The target was a helix-turn-helix transcriptional regulator from Enterobacterales.

Target sequence: MSIDYAKKLLLIRKSEKLTQQEFADLTGISLSTIKKYETGHQPAGASTMESVIQAEKFKKYAMWLTINETFESAGQISPPLSPDGQENKTSSQSERKIG

Starting binder: SLEEERRYSQYLTWKNILRKTVTYILENAGLAEKIDEFLAKFDKGMDAVYEENRDKISDEILVGALKELFEKVKAALQ

All structures and binding outcomes here were computed, and none was measured experimentally.

## Variant 1: positions 16, 25 and 73

The starting binder, the first template, received N to R at position 16, I to E at 25 and V to L at 73. I25 had rested against target F71 and Q76, while N16 grazed target E50 and V73 grazed target F71. The predicted verdict was a loss, and the template stayed.

R16 formed a salt bridge with target E50, and L73 made no lasting contact. E25 hydrogen-bonded to target Q76 but left F71. Putting a charge beside that aromatic ring may have outweighed the new polar contacts, though no substitution was tested alone.

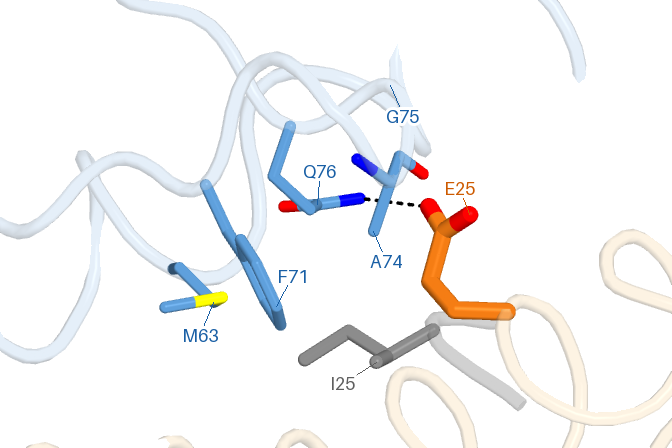
I to E at binder position 25, with the old side chain gray, the new one orange, and target M63, F71, A74, G75 and Q76 blue. Each close-up shows one of several predicted models, with close polar atoms joined by dashes; the text counts only contacts that most of the models share.

## Variant 2: position 74

K to Y at position 74 replaced a lysine that lay against target M63 and F71 and paired with target E69. This made for a worse predicted binder and was dropped.

Of those partners, Y74 kept only F71, and binder Y24 lost its hold on target I53. Lysine probably suited the site because its flexible chain could cover nonpolar surface while its tip reached polar groups.

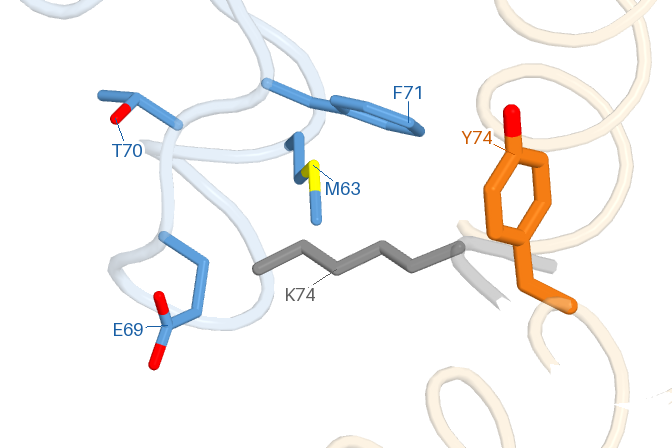
K to Y at binder position 74, with target M63, E69, T70 and F71.

## Variant 3: position 71

E to H at position 71 changed a glutamate that sat near the like charge of target E69. Predicted affinity improved, and this variant became the template.

H71 lay against target E69 and hydrogen-bonded to it. Exchanging repulsion for a polar partner was the likely benefit, although contacts also shifted along the binder's first helix.

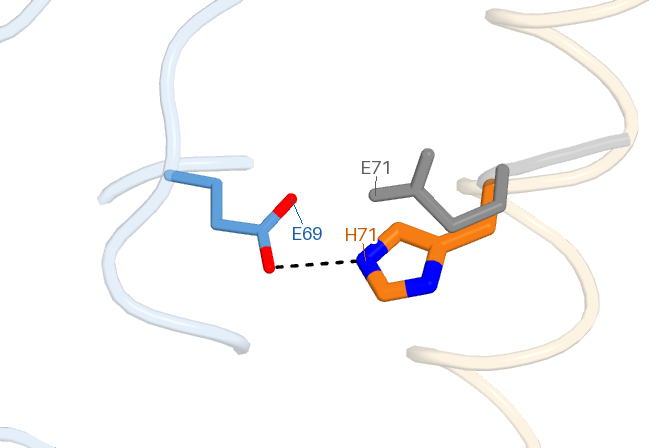
E to H at binder position 71, with target E69.

## Variant 4: position 66

L to F at position 66 enlarged a third-helix residue that touched target T66. The computed outcome for engagement was a loss, so leucine stayed.

F66 met target I67 instead. Binder K74 lost its salt bridge to target E69, while binder K20 gained one to target E50. The larger ring may have nudged the helices into a poorer fit.

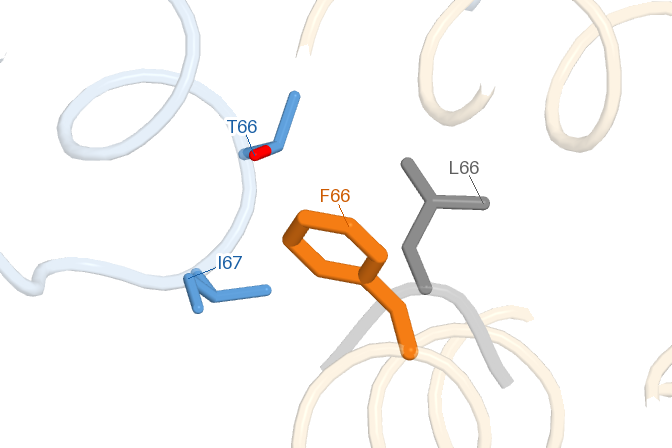
L to F at binder position 66, with target T66 and I67.

## Variant 5: positions 14, 21 and 70

This variant combined W to F at position 14, T to Y at 21 and F to L at 70. W14 had contacted target Y5, A46 and T66, T21 had met target A62, and F70 had covered target M63 and I67. The predicted verdict was a large loss, and none was kept.

The binder could not be placed reliably, leaving no contacts to interpret. Crowding by tyrosine at 21 or reduced packing at 14 were plausible causes, but the three effects could not be separated.

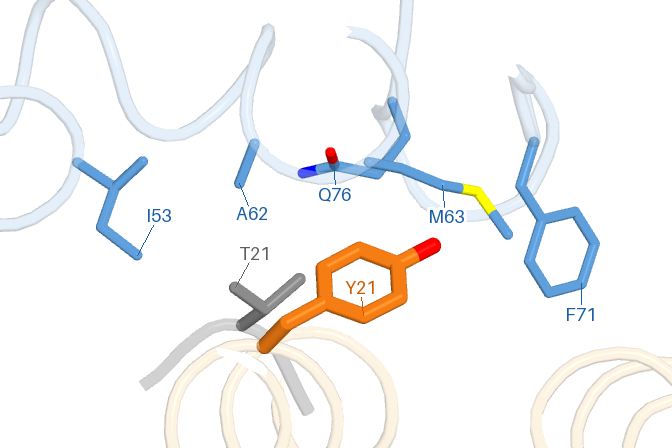
T to Y at binder position 21, with target I53, A62, M63, F71 and Q76.

## Variant 6: positions 24, 28 and 67

Y to E at position 24, N to E at 28 and K to F at 67 replaced residues touching target K59, A74 and I67, respectively. Together they made for a far worse predicted binder, and the template held.

The modelled complex was too uncertain to read. Two new acids a helical turn apart may have been poorly accommodated, though F67 could also have contributed.

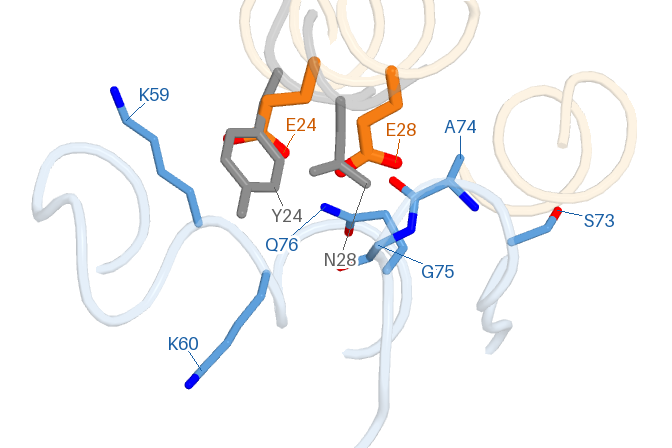
Y to E at binder position 24 and N to E at 28, overlaid on the template's pose, with target K59, K60, S73, A74, G75 and Q76.

## Variant 7: position 20

K to I at position 20 replaced a first-helix lysine that had no consistent target contact in the template. Predicted affinity improved, and I20 joined H71 in the new template.

I20 settled against target I53, Q54 and K59. Nearby, binder Y24 added target G75, and binder I25 added target M63 and A74. A compact hydrophobic side chain apparently fitted target I53 and the nonpolar stems of its neighbours better than a mobile, charged one.

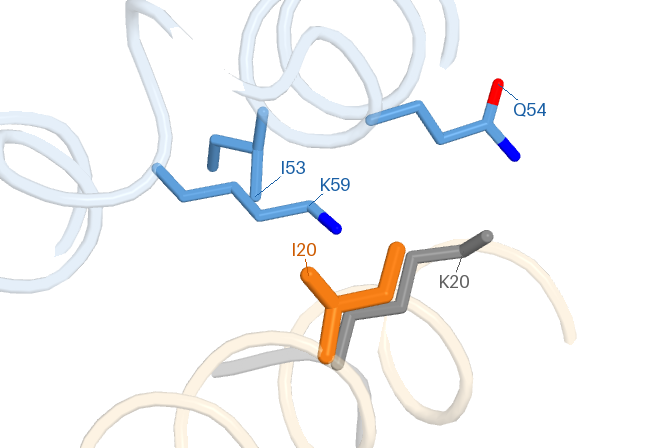
K to I at binder position 20, with target I53, Q54 and K59.

## Variant 8: position 24

Y to E at position 24, now alone, removed a ring lying against target K59, K60 and G75. The modelled result was weaker engagement, so tyrosine stayed.

E24 still touched target K59 but came close to target E56. Repulsion between the two acids was a likely cost, despite the target's nearby lysines.

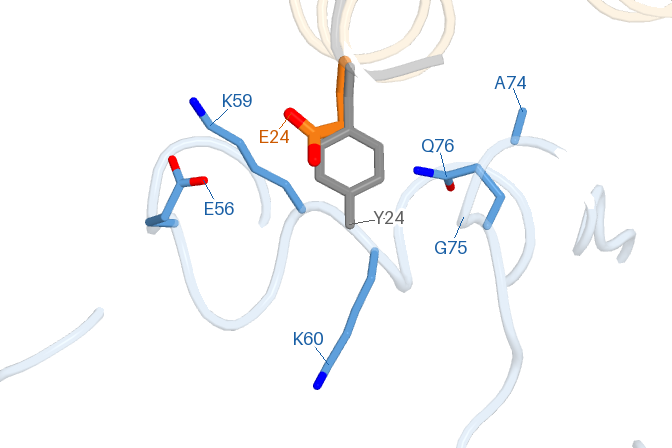
Y to E at binder position 24, with target E56, K59, K60, A74, G75 and Q76.

## Variant 9: position 67

K to M at position 67 took the charge off a side chain resting on target I67. The predicted verdict was neutral, and the template was retained.

M67 made the same contact, suggesting that it depended on the nonpolar stretch common to both side chains.

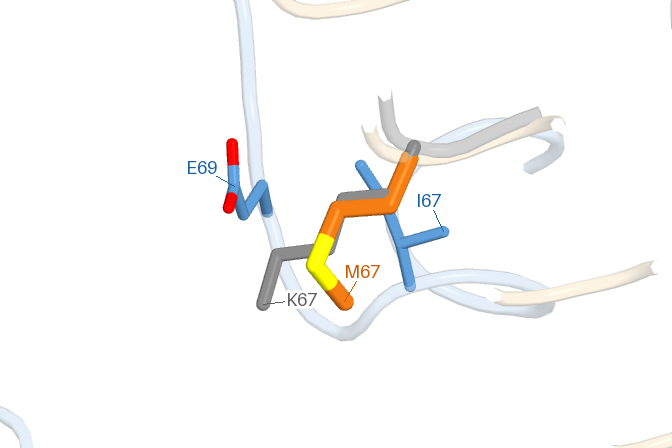
K to M at binder position 67, with target I67 and E69.

## Variant 10: positions 10, 18 and 32

Q to L at position 10, L to G at 18 and A to K at 32 changed three residues without stable target contacts. They made for a better predicted binder, and all three entered the template.

L10 only brushed target A46, while G18 and K32 had no regular partner on the target. Binder W14 gained target Y5 and lost target T66. These contacts did not explain the gain, and no single substitution could be credited.

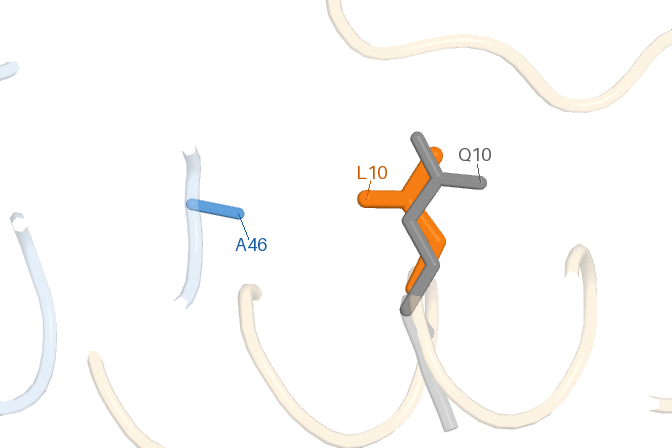
Q to L at binder position 10, with target A46.

## Variant 11: positions 17, 24 and 59

The substitutions were I to V at position 17, Y to W at 24 and D to E at 59. I17 had touched target M49 and E50, Y24 had spanned target K59, K60, G75 and Q76, and D59 had grazed target M1 and A46. Predicted affinity was essentially unaltered, and none was adopted.

W24 covered the same surface as tyrosine. V17 lost target M49, while E59 reached target Y5, so small effects may have cancelled.

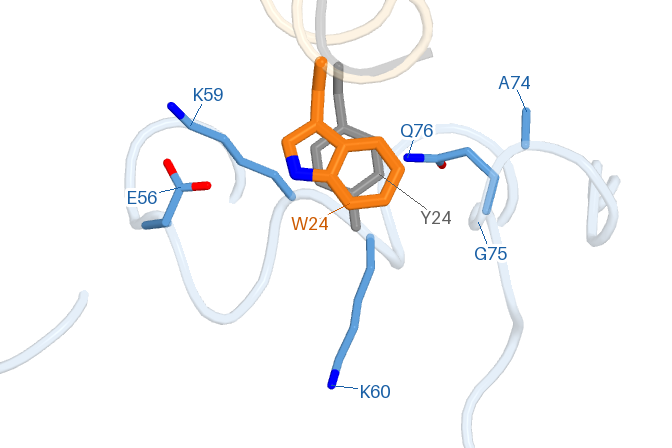
Y to W at binder position 24, with target E56, K59, K60, A74, G75 and Q76.

## Variant 12: position 13

T to V at position 13 swapped a hydroxyl for a methyl group on a residue touching target A46 and E50. Computed engagement showed no clear change, and threonine stayed.

V13 kept both contacts. The small branched shape probably mattered more than the hydroxyl.

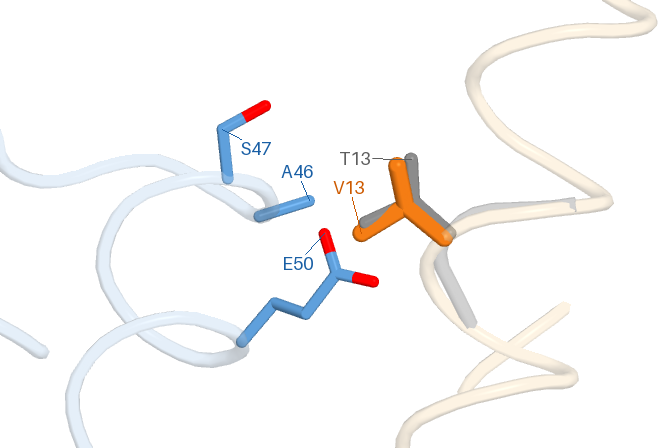
T to V at binder position 13, with target A46, S47 and E50.

## Variant 13: positions 37, 70 and 71

This variant carried E to K at position 37, F to L at 70 and H to N at 71. E37 had no lasting target contact, F70 lay on target M63 and I67, and H71 hydrogen-bonded to target E69. The predicted verdict was neutral, leaving the template in place.

K37 stayed off the interface, and L70 retained only target I67. N71 preserved the hydrogen bond, consistent with target E69 favoring an uncharged donor over another acid. Tolerance of L70 here also pointed tentatively to positions 14 or 21 as the trouble in variant 5.

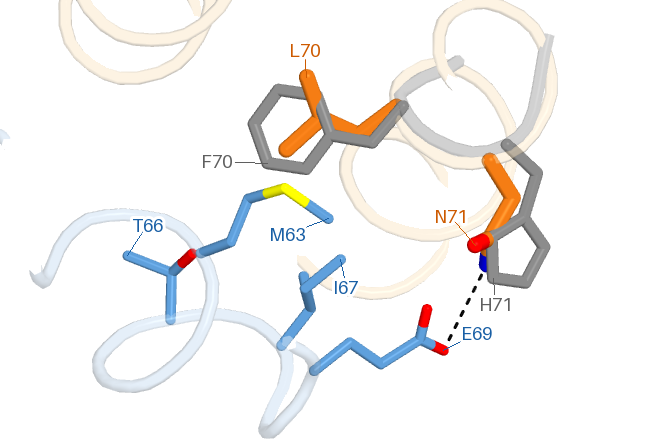
F to L at binder position 70 and H to N at 71, with target M63, T66, I67 and E69.

## Variant 14: position 63

V to I at position 63 lengthened a residue that only skimmed target Y5, T66 and I67. This made for a roughly unchanged binder in the prediction and was not carried forward.

I63 met the same residues just as lightly. One extra carbon was apparently too little to tighten the packing.

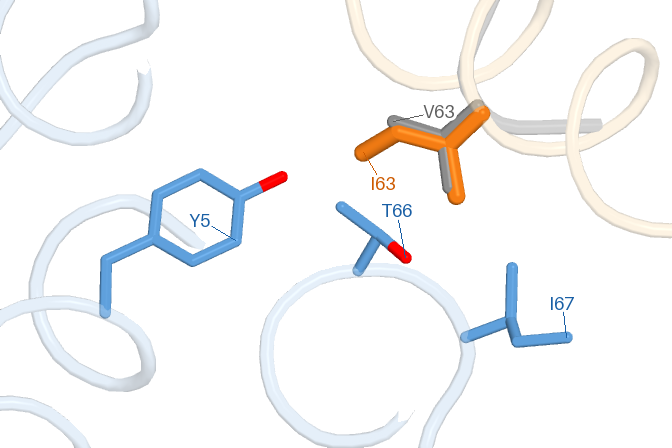
V to I at binder position 63, with target Y5, T66 and I67.

## Variant 15: positions 25, 74 and 78

I to Y at position 25 came with K to N at 74 and Q to R at 78. All three old residues met target F71, Q78 only faintly. I25 also touched target A74 and Q76, and K74 hydrogen-bonded to the backbone of target T70. Predicted affinity was severely compromised, and the template stood.

Y25 shifted from target F71 to M63, N74 lost the backbone bond, and R78 leaned on target F71. Excess bulk at 25 and shorter reach at 74 were both plausible causes, echoing the losses in variants 1 and 2.

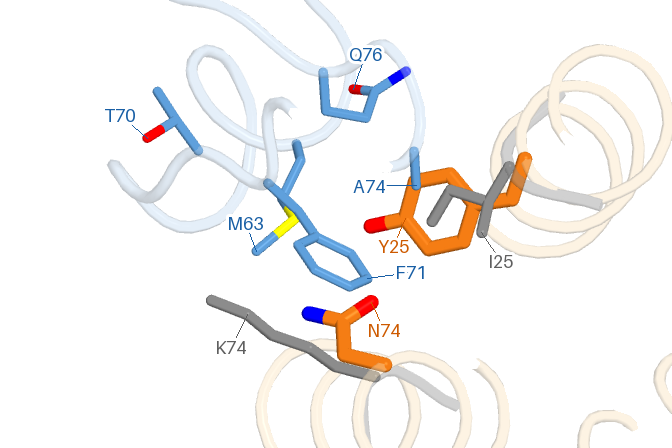
I to Y at binder position 25 and K to N at 74, with target M63, T70, F71, A74 and Q76.

## Variant 16: positions 28, 68 and 69

N to Q at position 28 was combined with E to K at 68 and L to M at 69. Only N28 had a regular partner, target A74. Modelled engagement was about the same, and none was retained.

Q28 still touched target A74 and the other two remained uninvolved, so the longer amide seemed an equivalent fit.

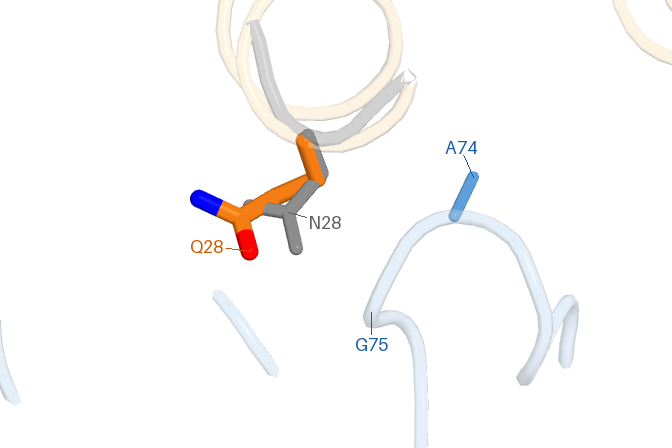
N to Q at binder position 28, with target A74 and G75.

## Variant 17: positions 24, 25 and 67

The substitutions were Y to T at position 24, I to V at 25 and K to Y at 67. Y24 had covered target K59, K60, G75 and Q76, I25 had met target F71, A74 and Q76, and K67 had touched target I67. The predicted verdict was neutral, and the template stayed.

V25 and Y67 preserved their predecessors' contacts, whereas T24 merely grazed target K59 and Q76. Binder N28 gained a hydrogen bond to the backbone of target A74, and binder K74 a salt bridge to target E69. Either the ring at 24 was dispensable or other changes compensated.

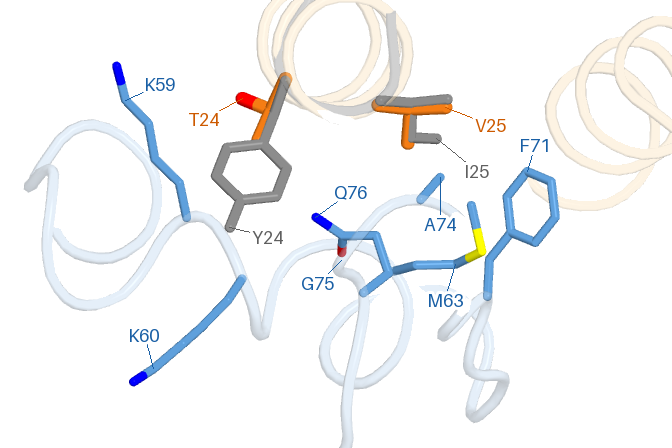
I to V at binder position 25 and Y to T at 24, with target K59, K60, M63, F71, A74, G75 and Q76.

## The best design and what the target favored

Variant 10 was the best overall, predicted to bind far better than the start. It carried Q to L at position 10, L to G at 18, K to I at 20, A to K at 32 and E to H at 71.

Final sequence: SLEEERRYSLYLTWKNIGRITVTYILENAGLKEKIDEFLAKFDKGMDAVYEENRDKISDEILVGALKELFHKVKAALQ

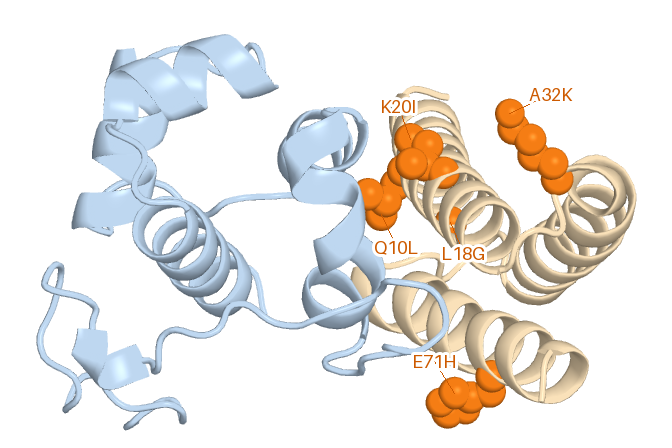
The whole final complex, with the target pale blue, the binder pale orange and side chains that differ from the start as orange spheres.

The binder's first and third helices carried a confidently modelled interface. On the first, T13, W14 and I17 covered the surface around target A46, M49 and E50, T21 met target A62, and Y24, I25 and N28 reached the target loop from F71 to Q76. On the third, L66, K67 and F70 covered target M63, T66 and I67, while H71, K74 and L77 engaged target E69 to F71.

The predictions most clearly favored a hydrophobic isoleucine at binder position 20, against target I53, and an uncharged hydrogen-bond donor at 71, opposite target E69. They also favored keeping lysine at 74 and, on evidence from combined substitutions, a branched aliphatic residue at 25. Conservative changes were tolerated at 13, 17, 28, 63 and 70, as were methionine or tyrosine at 67 and tryptophan or threonine at 24, mostly alongside other substitutions.

They argued against acids at binder positions 24 and 71, near target E56 and E69, and against aromatic replacements at 66 and 74. Glutamate or tyrosine at 25, glutamate at 28, phenylalanine at 14 and tyrosine at 21 appeared only in combinations predicted to bind worse, which made them suspect without establishing their individual costs.